# Substitutions in a 68-residue minibinder against a PDZ domain-containing protein

The target was a PDZ domain-containing protein from *Nannocystis*, of which the sequence used may be a single domain.

Target sequence: MSARIILALSLLTACAEPNSGLDELRTRVAGLESQLKQAQVDIETLKGELEGARTLSKLLQDVGGAVTAETLRQPDPAMDLLDEPPETATEFSVARTLLAEDLLRQGRFVPAEKDGKLVGLKVFGIRNDSTLKAMGLKNGDVLLRVDGAPLESVESLPVILQALPQRDRISLDIERKTRPLTLTITVT

Starting binder: SNLTESTLRTLRMMQELLKERFDEAKERFERIEREGSSEEELASLFRELDEIAENLQDLIEEIREASQ

Folding the sequences together gives this model.
């Protein structure tokens, strides 16, 4: 391999590199767009499945049997005793000044129900640089209680969040992937 | 299965939020293609797309769990 070949390769690399970031961005944008379209299709499929189950339930009601999808479920796997990976961290530290930010703008909170009753608020759309993430919340978490007080509505959340900077320690009772967790936040 | 009307409504809200965030990122990308950008603008968009990708994987898992 001669030194002339190495020099020529270096010149080609220098001339070709100005738009490599744009090419990678284009690939990522296209990939995400495709996956978002597929997720939308999958949600519409679930809508059709729910409507079909409701039709079947109505037909069963008409023949004298009332059966719900919840009643038909068999949620009892016998494998709960297998080795579990360690849980993620449950203790966090957050500066008091960060807790005074508008936490409701850092994610979305929607009602979460069980058996037709509100049990908490599901959070999603959490930004990576947010105080919510620094408190240990993740997308999909269901916030059940703050310092032992149950969340009874979306309307109560602003008052509860506005009180957080006054605490030295915050306890969040959540459900993550169907398992209860308690996040403990030390205010610094 | 965990499929209820409430679960379906939640999945739609998550998908709509993520689509809005993606559409904004796509518009940023298209503007950069037309007008050029700094390295900092490129790095910022990469970080945003990575965050969108992470949230999208969470949504896909929620959809999968609802179908089980």

All structures and binding effects described here are computational inferences; none was observed by experiment.

## 1. p.Met14Gln

Met14 lay in the first helix of the binder, where its side chain rested against Phe124 of the target. The substitution exchanged a flexible hydrophobic side chain for a polar one of similar length. p.Met14Gln was likely a wash, and the working design was left unchanged. In the model, Gln14 kept the contact with Phe124 and added both a hydrogen bond and packing contacts to the target's Lys122. A plausible reading is that the new polar contact roughly offset the loss of a more hydrophobic side chain.

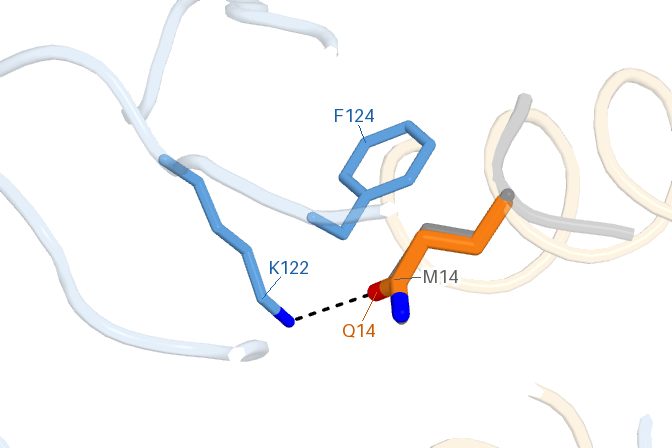
Close-up of p.Met14Gln with the target residues Lys122 and Phe124; the old side chain is gray, the new one orange and the target's residues blue. Throughout, dashed lines are the polar contacts of just the one model drawn; the text goes by what most predictions agree on, which may be fewer bonds.

## 2. p.Phe46Glu

Phe46, in the second helix, was in contact with Gly21, Glu24, Leu25 and Arg28 of the target. The substitution put a negatively charged side chain in place of a large aromatic one. Predicted affinity for the p.Phe46Glu variant stayed about the same, and Phe46 was retained. Glu46 touched only Leu25, and contacts made elsewhere by the binder's Thr10, Leu45 and Ile52 were also lost. The contacts alone would have suggested a cost, so they do not explain the result. The position appeared more tolerant than its aromatic contacts implied.

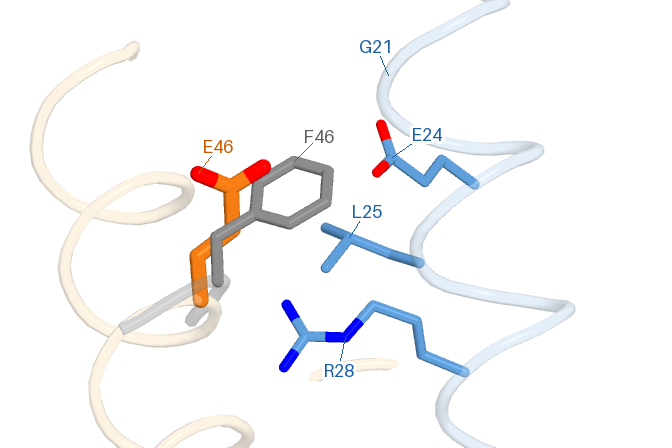
Close-up of p.Phe46Glu with the target residues Gly21, Glu24, Leu25 and Arg28.

## 3. p.Phe22Tyr, p.Glu33Arg and p.Ala53Phe

This variant carried three substitutions. Phe22, in the first helix, was buried against the target's Val29, Leu32, Glu33 and Leu36. Glu33, near the end of the same helix, formed a salt bridge with the target's Arg26. Ala53, in the second helix, came only marginally near Leu32. Under the three substitutions together, the predicted affinity of this binder moved sharply downward, and none was carried forward.

The binder also settled in a different pose. Tyr22 touched Leu32, Gln35 and Leu36, Arg33 had no lasting contact with the target, and Phe53 lay against Leu36 and Lys37. Replacing Glu33 with arginine removed an attraction to Arg26 and would be expected to introduce repulsion, but the separate effects of the three changes cannot be resolved.

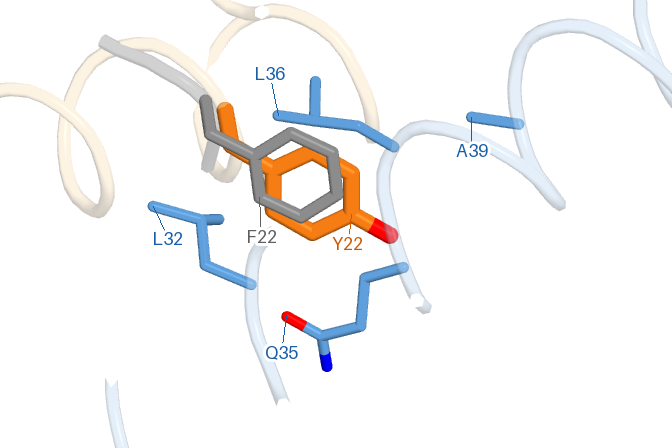
Close-up of p.Phe22Tyr, with the old binder laid onto the new pose and the target residues Leu32, Gln35, Leu36 and Ala39.

## 4. p.Gln15His

Gln15, in the first helix, touched the target's Gln40 and Ile43. The substitution replaced its amide with an aromatic ring that is still polar. Benchmarked against the working design, the p.Gln15His variant was predicted to rank about equally for binding, and Gln15 was kept. His15 retained both contacts, reached Ala39 as well, and formed a hydrogen bond to the backbone of Leu36. The two side chains are both polar and of moderate size, which may be why the exchange made little difference.

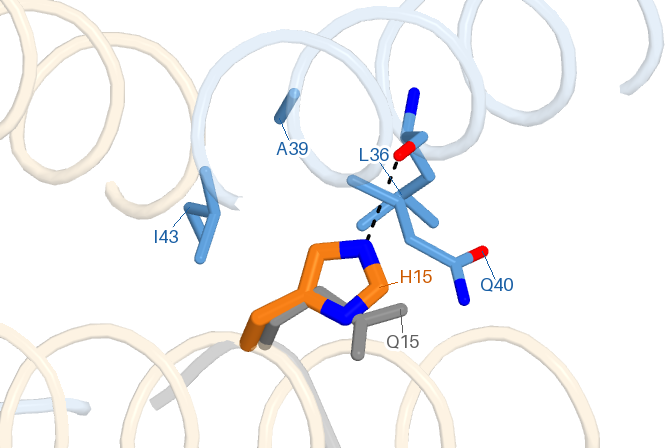
Close-up of p.Gln15His with the target residues Leu36, Ala39, Gln40 and Ile43.

## 5. p.Met13Ala

Met13 sat in the first helix at the margin of the interface, making only slight contact with the target's Val110 and Phe124. The substitution cut the side chain back to a single methyl group. All told, the p.Met13Ala variant was predicted to bind the target more strongly, and Ala13 was carried forward into the working design.

Ala13 itself remained only marginally near Val110. Elsewhere, the binder's Arg21 gained a hydrogen bond to the backbone of Gly125 and Phe29 gained a contact with Leu22, whereas Leu18 lost its contact with Leu36. The smaller side chain may have relieved crowding near the strand that carries Val110.

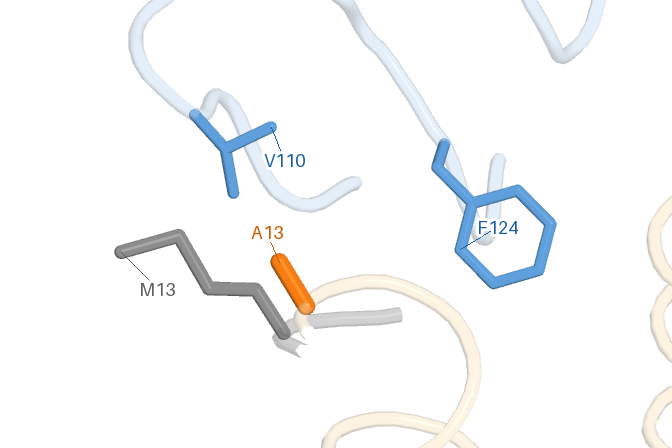
Close-up of p.Met13Ala with the target residues Val110 and Phe124.

## 6. p.Glu51Thr

In the working design, Glu51 of the second helix formed a salt bridge with the target's Arg127 and a hydrogen bond to the backbone of Asn128. Threonine is shorter and carries no charge. The predicted affinity class for p.Glu51Thr was compromised, and Glu51 was retained. Thr51 had no lasting contact with the target, and the binder's Asn55 also lost a hydrogen bond to the backbone of Gly125. The likely reason is that the charge pairing with Arg127 disappeared and nothing took its place.

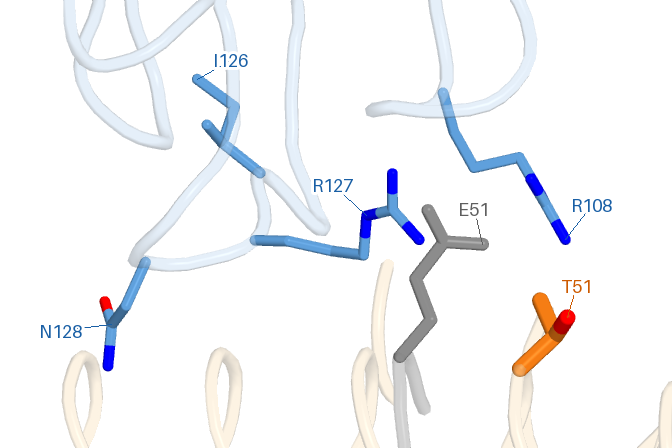
Close-up of p.Glu51Thr with the target residues Arg108, Ile126, Arg127 and Asn128.

## 7. p.Met14Gln

The substitution from the first variant was repeated, this time beside Ala13 instead of Met13. Met14 again rested against the target's Phe124. In this setting, p.Met14Gln was likely an improvement, and Gln14 was carried forward.

Gln14 kept its contact with Phe124 and formed a hydrogen bond to Lys122. Nearby, the binder's Ser6 came into contact with Glu113, while Thr10 touched Val110 and formed a hydrogen bond to Lys122. A polar side chain suits the neighborhood of a charged lysine, but the earlier, neutral result suggests that the benefit depended on the surrounding residues, perhaps including the smaller Ala13.

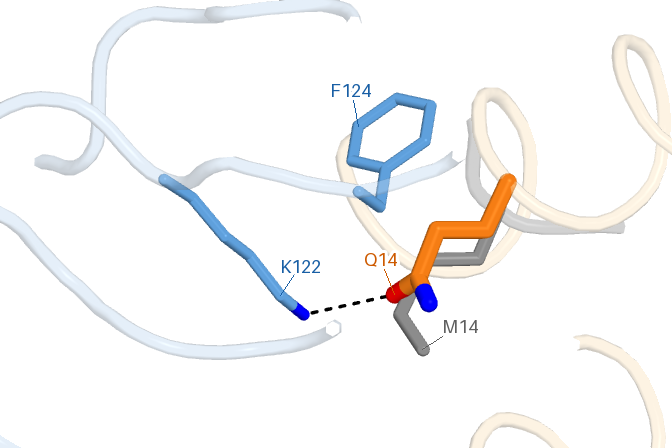
Close-up of p.Met14Gln beside Ala13, with the target residues Lys122 and Phe124.

## 8. p.Phe46Glu

This substitution was also repeated, now in the design carrying Ala13 and Gln14. Phe46 still touched the target's Gly21, Glu24, Leu25 and Arg28. Predicted affinity for the p.Phe46Glu variant again stayed about the same, and Phe46 remained in the working design. Glu46 kept only Leu25. The binder's Lys19 gained a contact with Leu36, whereas Leu45 and Ile52 lost theirs with Leu25 and Leu32. As before, the contacts do not show why the loss of an aromatic side chain cost so little.

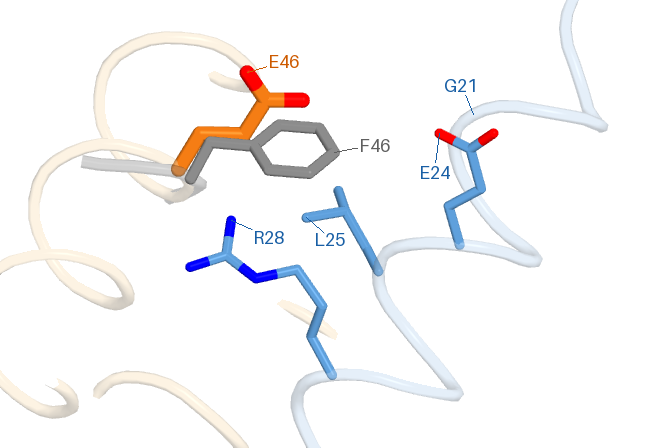
Close-up of p.Phe46Glu in the later design, with the target residues Gly21, Glu24, Leu25 and Arg28.

## 9. p.Arg21Pro

Arg21, in the first helix, lay against the target's Arg127 despite their like charges. The substitution placed a proline within the helix. Under p.Arg21Pro, the predicted affinity of this binder moved downward, and Arg21 was kept. Pro21 had no lasting contact with the target. The binder's Thr10 lost its contact with Val110 and its hydrogen bond to Lys122, and Glu51 no longer packed against Arg127. Proline is poorly suited to the interior of a helix, so a disturbed helix is the likelier cause, more so than the loss of an arginine that faced another positive charge.

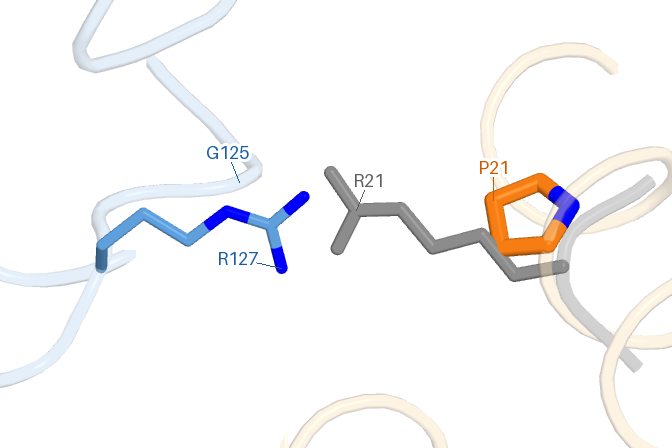
Close-up of p.Arg21Pro with the target residues Gly125 and Arg127.

## 10. p.Gln14Met, p.Arg21Ala and p.Asp58Asn

Three substitutions were combined. Gln14 touched the target's Phe124 and was hydrogen-bonded to Lys122, Arg21 lay against Arg127, and Asp58, in the second helix, both touched and hydrogen-bonded Asn139. Benchmarked against the working design, the triple variant was predicted to rank far lower for binding, and none of its changes was carried forward.

Met14 kept Phe124 but not Lys122, Ala21 came only slightly near Arg108, and Asn58 barely reached Asn139. The salt bridge between the binder's Glu48 and Arg127 was lost as well. Several polar contacts thus vanished together, which may account for the drop, although no single substitution can be held responsible.

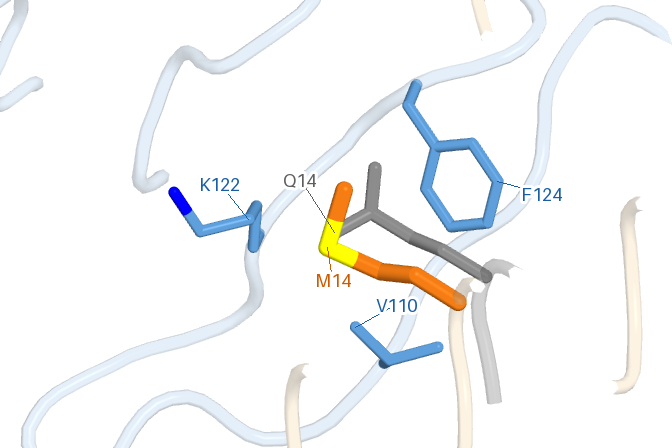
Close-up of p.Gln14Met with the target residues Val110, Lys122 and Phe124.

## 11. p.Arg64Phe

Arg64, near the end of the second helix, had no lasting contact with the target. The substitution replaced its positive charge with an aromatic ring. All told, the p.Arg64Phe variant was predicted to bind the target more weakly, and Arg64 was retained. Phe64 also made no lasting contact. Losses appeared elsewhere: the binder's Arg9 lost its salt bridge with Glu113, Gln57 its hydrogen bond to Gln35, and Ile63 its contact with Leu46. Nothing at position 64 itself explains why these were lost.

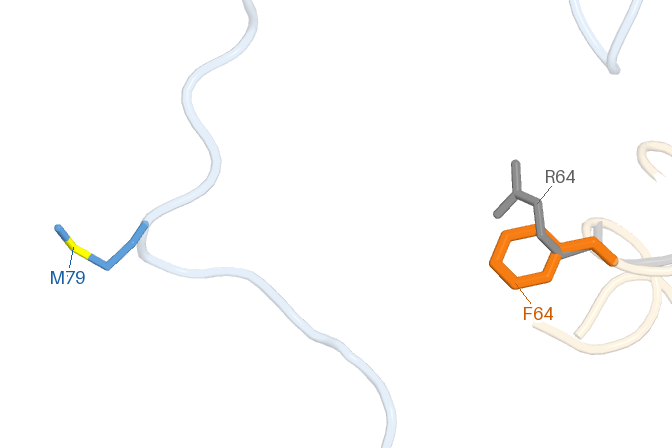
Close-up of p.Arg64Phe with the target residue Met79.

## 12. p.Thr10Ile, p.Arg12Gln and p.Leu18Val

All three substitutions fell in the first helix. Thr10 touched the target's Val110 and Lys122 and was hydrogen-bonded to the latter. Arg12 paired with Glu44 but also lay close to the like-charged Lys47. Leu18 was only marginally near Leu36. The predicted affinity class for the triple variant was improved, and all three changes were carried forward.

Ile10 lay against Ala112 and Lys122, Gln12 came only slightly near Ile43 and Lys47, and Val18 made firm contact with Leu36. The binder's Glu20 gained a salt bridge with Arg108, while Gln14 lost its hydrogen bond to Lys122. Added hydrophobic contact and the removal of a positive charge near Lys47 may both have helped, but their shares cannot be separated.

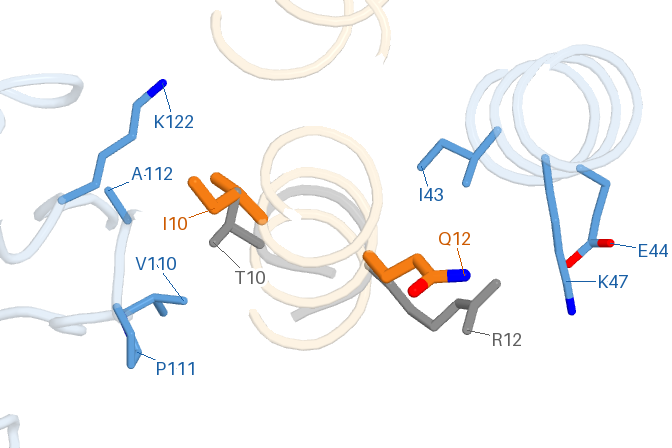
Close-up of p.Thr10Ile and p.Arg12Gln with the target residues Ile43, Glu44, Lys47, Val110, Pro111, Ala112 and Lys122.

## 13. p.Leu49Trp, p.Leu56Trp and p.Leu59Tyr

Three leucines of the second helix were replaced by larger aromatic residues. Leu49 touched the target's Arg28, Val29 and Leu32, Leu56 touched Gln35 and Leu36, and Leu59 was only marginally near Ala39 and Ile43. The combination was likely a large setback, and the leucines were retained.

The new side chains did find partners: Trp49 met Leu25, Val29 and Leu32; Trp56 met Gln35, Leu36 and Ala39 and formed a hydrogen bond to Gln35; and Tyr59 met Ala39. Contacts made by the binder's Gln15, Lys19 and Asn55 were lost, however. The added bulk may have been too much for a closely packed helical surface, though the three changes were not tested apart.

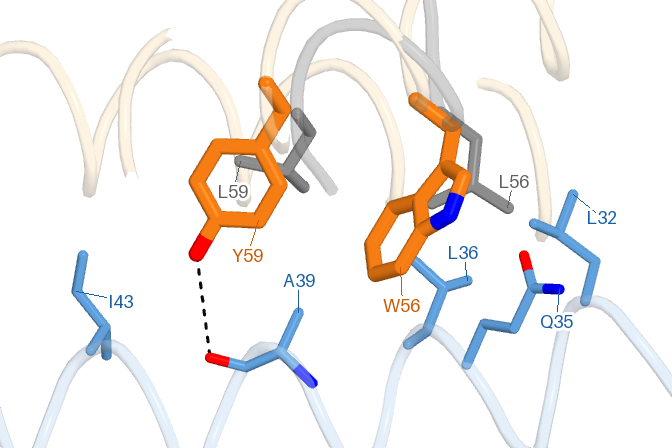
Close-up of p.Leu56Trp and p.Leu59Tyr with the target residues Leu32, Gln35, Leu36, Ala39 and Ile43.

## 14. p.Ala13Met

This substitution restored the original methionine at position 13 within the current working design, where Ala13 touched the target's Val110. Predicted affinity for the p.Ala13Met variant went down sharply, and Ala13 was kept. Met13 still touched Val110, but the binder lost the salt bridge from Glu20 to Arg108, the contact of Arg21 with Arg127 and that of Ile63 with Asp42. Together with the gain from the reverse change, this suggests that a bulky side chain fitted poorly here.

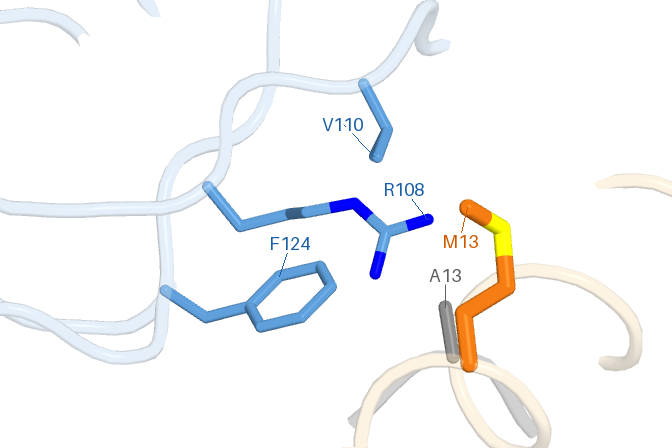
Close-up of p.Ala13Met with the target residues Arg108, Val110 and Phe124.

## 15. p.Glu20Tyr, p.Arg21Glu and p.Glu51Ile

Glu20 formed a salt bridge with the target's Arg108, Arg21 lay against Arg127, and Glu51 paired with Arg127 and was hydrogen-bonded to the backbone of Asn128. Under the three substitutions together, the predicted affinity of this binder moved far downward, and none was carried forward.

Tyr20 had no lasting contact with the target. Glu21 formed a new salt bridge with Arg108, and Ile51 kept only its packing against Arg127. The salt bridge from the binder's Glu48 to Arg127 was also lost. Weaker charge pairing around Arg127 is a plausible contributor, but the combination does not isolate it.

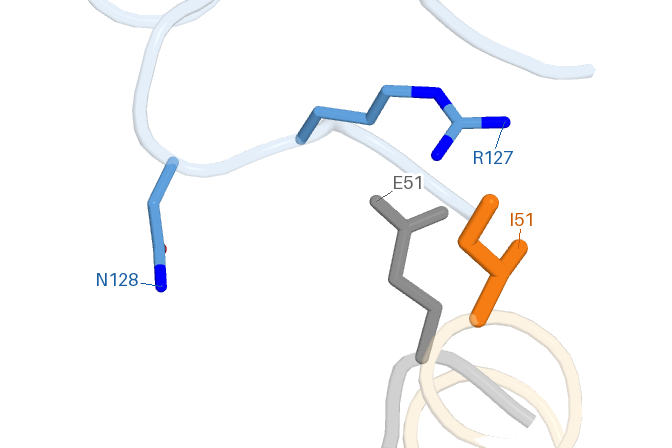
Close-up of p.Glu51Ile with the target residues Arg127 and Asn128.

## 16. p.Glu20Gln

Glu20 was next changed alone, from an acid to its neutral amide counterpart. In the working design it formed a salt bridge with the target's Arg108. Benchmarked against that design, the p.Glu20Gln variant was predicted to rank about equally for binding, and Glu20 was retained. Gln20 had no lasting contact with the target. The salt bridge therefore seemed to contribute little, perhaps because it was exposed to solvent.

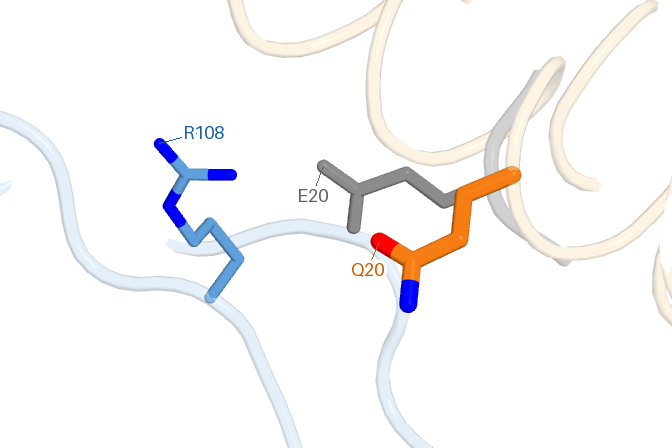
Close-up of p.Glu20Gln with the target residue Arg108.

## 17. p.Glu51Trp

Glu51 once more began with its salt bridge to the target's Arg127 and its hydrogen bond to the backbone of Asn128. The substitution introduced a large, neutral aromatic side chain. All told, the p.Glu51Trp variant was predicted to bind the target no differently, and Glu51 was retained. Trp51 lay against Gly125 and formed a hydrogen bond to the backbone of Ile126, while the binder's Arg21 lost its contact with Arg127. The new contacts may have compensated for the lost charge pairing, as the much smaller threonine had not.

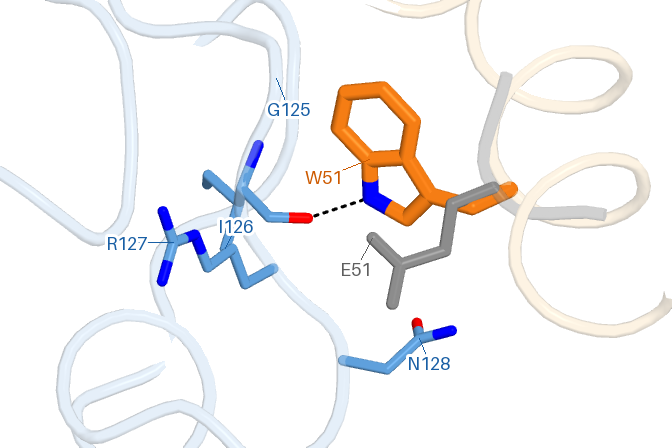
Close-up of p.Glu51Trp with the target residues Gly125, Ile126, Arg127 and Asn128.

## The final design

The best design overall was the one reached with p.Thr10Ile, p.Arg12Gln and p.Leu18Val, which also carried p.Met13Ala and p.Met14Gln. Its predicted binding was far better than that of the starting binder.

Final binder: SNLTESTLRILQAQQELVKERFDEAKERFERIEREGSSEEELASLFRELDEIAENLQDLIEEIREASQ

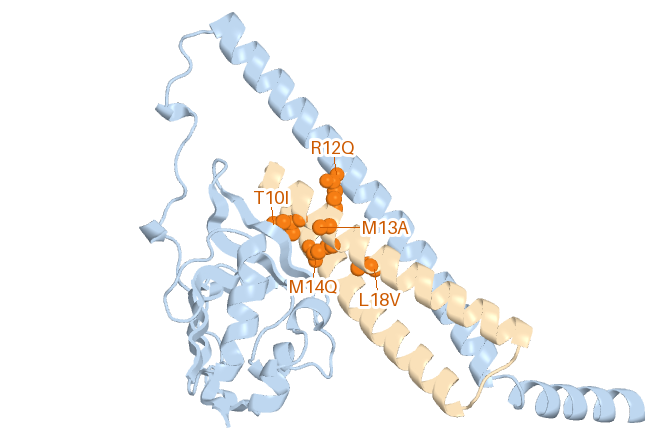
The whole final complex, with the target in pale blue, the binder in pale orange and the side chains that differ from the start as orange spheres.

## What this target favored in a binder

The predictions favored two binder helices that present hydrophobic side chains to the target's helical surface. In the final model, Leu11, Phe22, Phe29, Leu49, Ile52 and Leu56 of the binder covered a strip running from Leu25 to Ile43 of the target. Larger aromatic residues at 49, 56 and 59 together were strongly disfavored. Phe46 belonged to the same surface, yet glutamate was tolerated there twice.

Toward the target's strands, position 13 favored a small residue, the clearest single-site lesson, since it held in both directions. Position 14 accepted glutamine near Lys122 and Phe124, with a benefit that depended on context. Isoleucine at 10, glutamine at 12 and valine at 18 were favored only as a group.

Around the edge, acidic binder residues suited the target's arginines. At position 51, the predictions favored either glutamate, facing Arg127, or a tryptophan large enough to make other contacts; threonine was too little. The pairing of Glu20 with Arg108 appeared dispensable. The pairing of Glu33 with Arg26 was disrupted only alongside other changes, so its own value remains uncertain.

The predictions advised against proline at position 21, within the first helix, and against phenylalanine at position 64, even though that residue lay outside the direct contacts.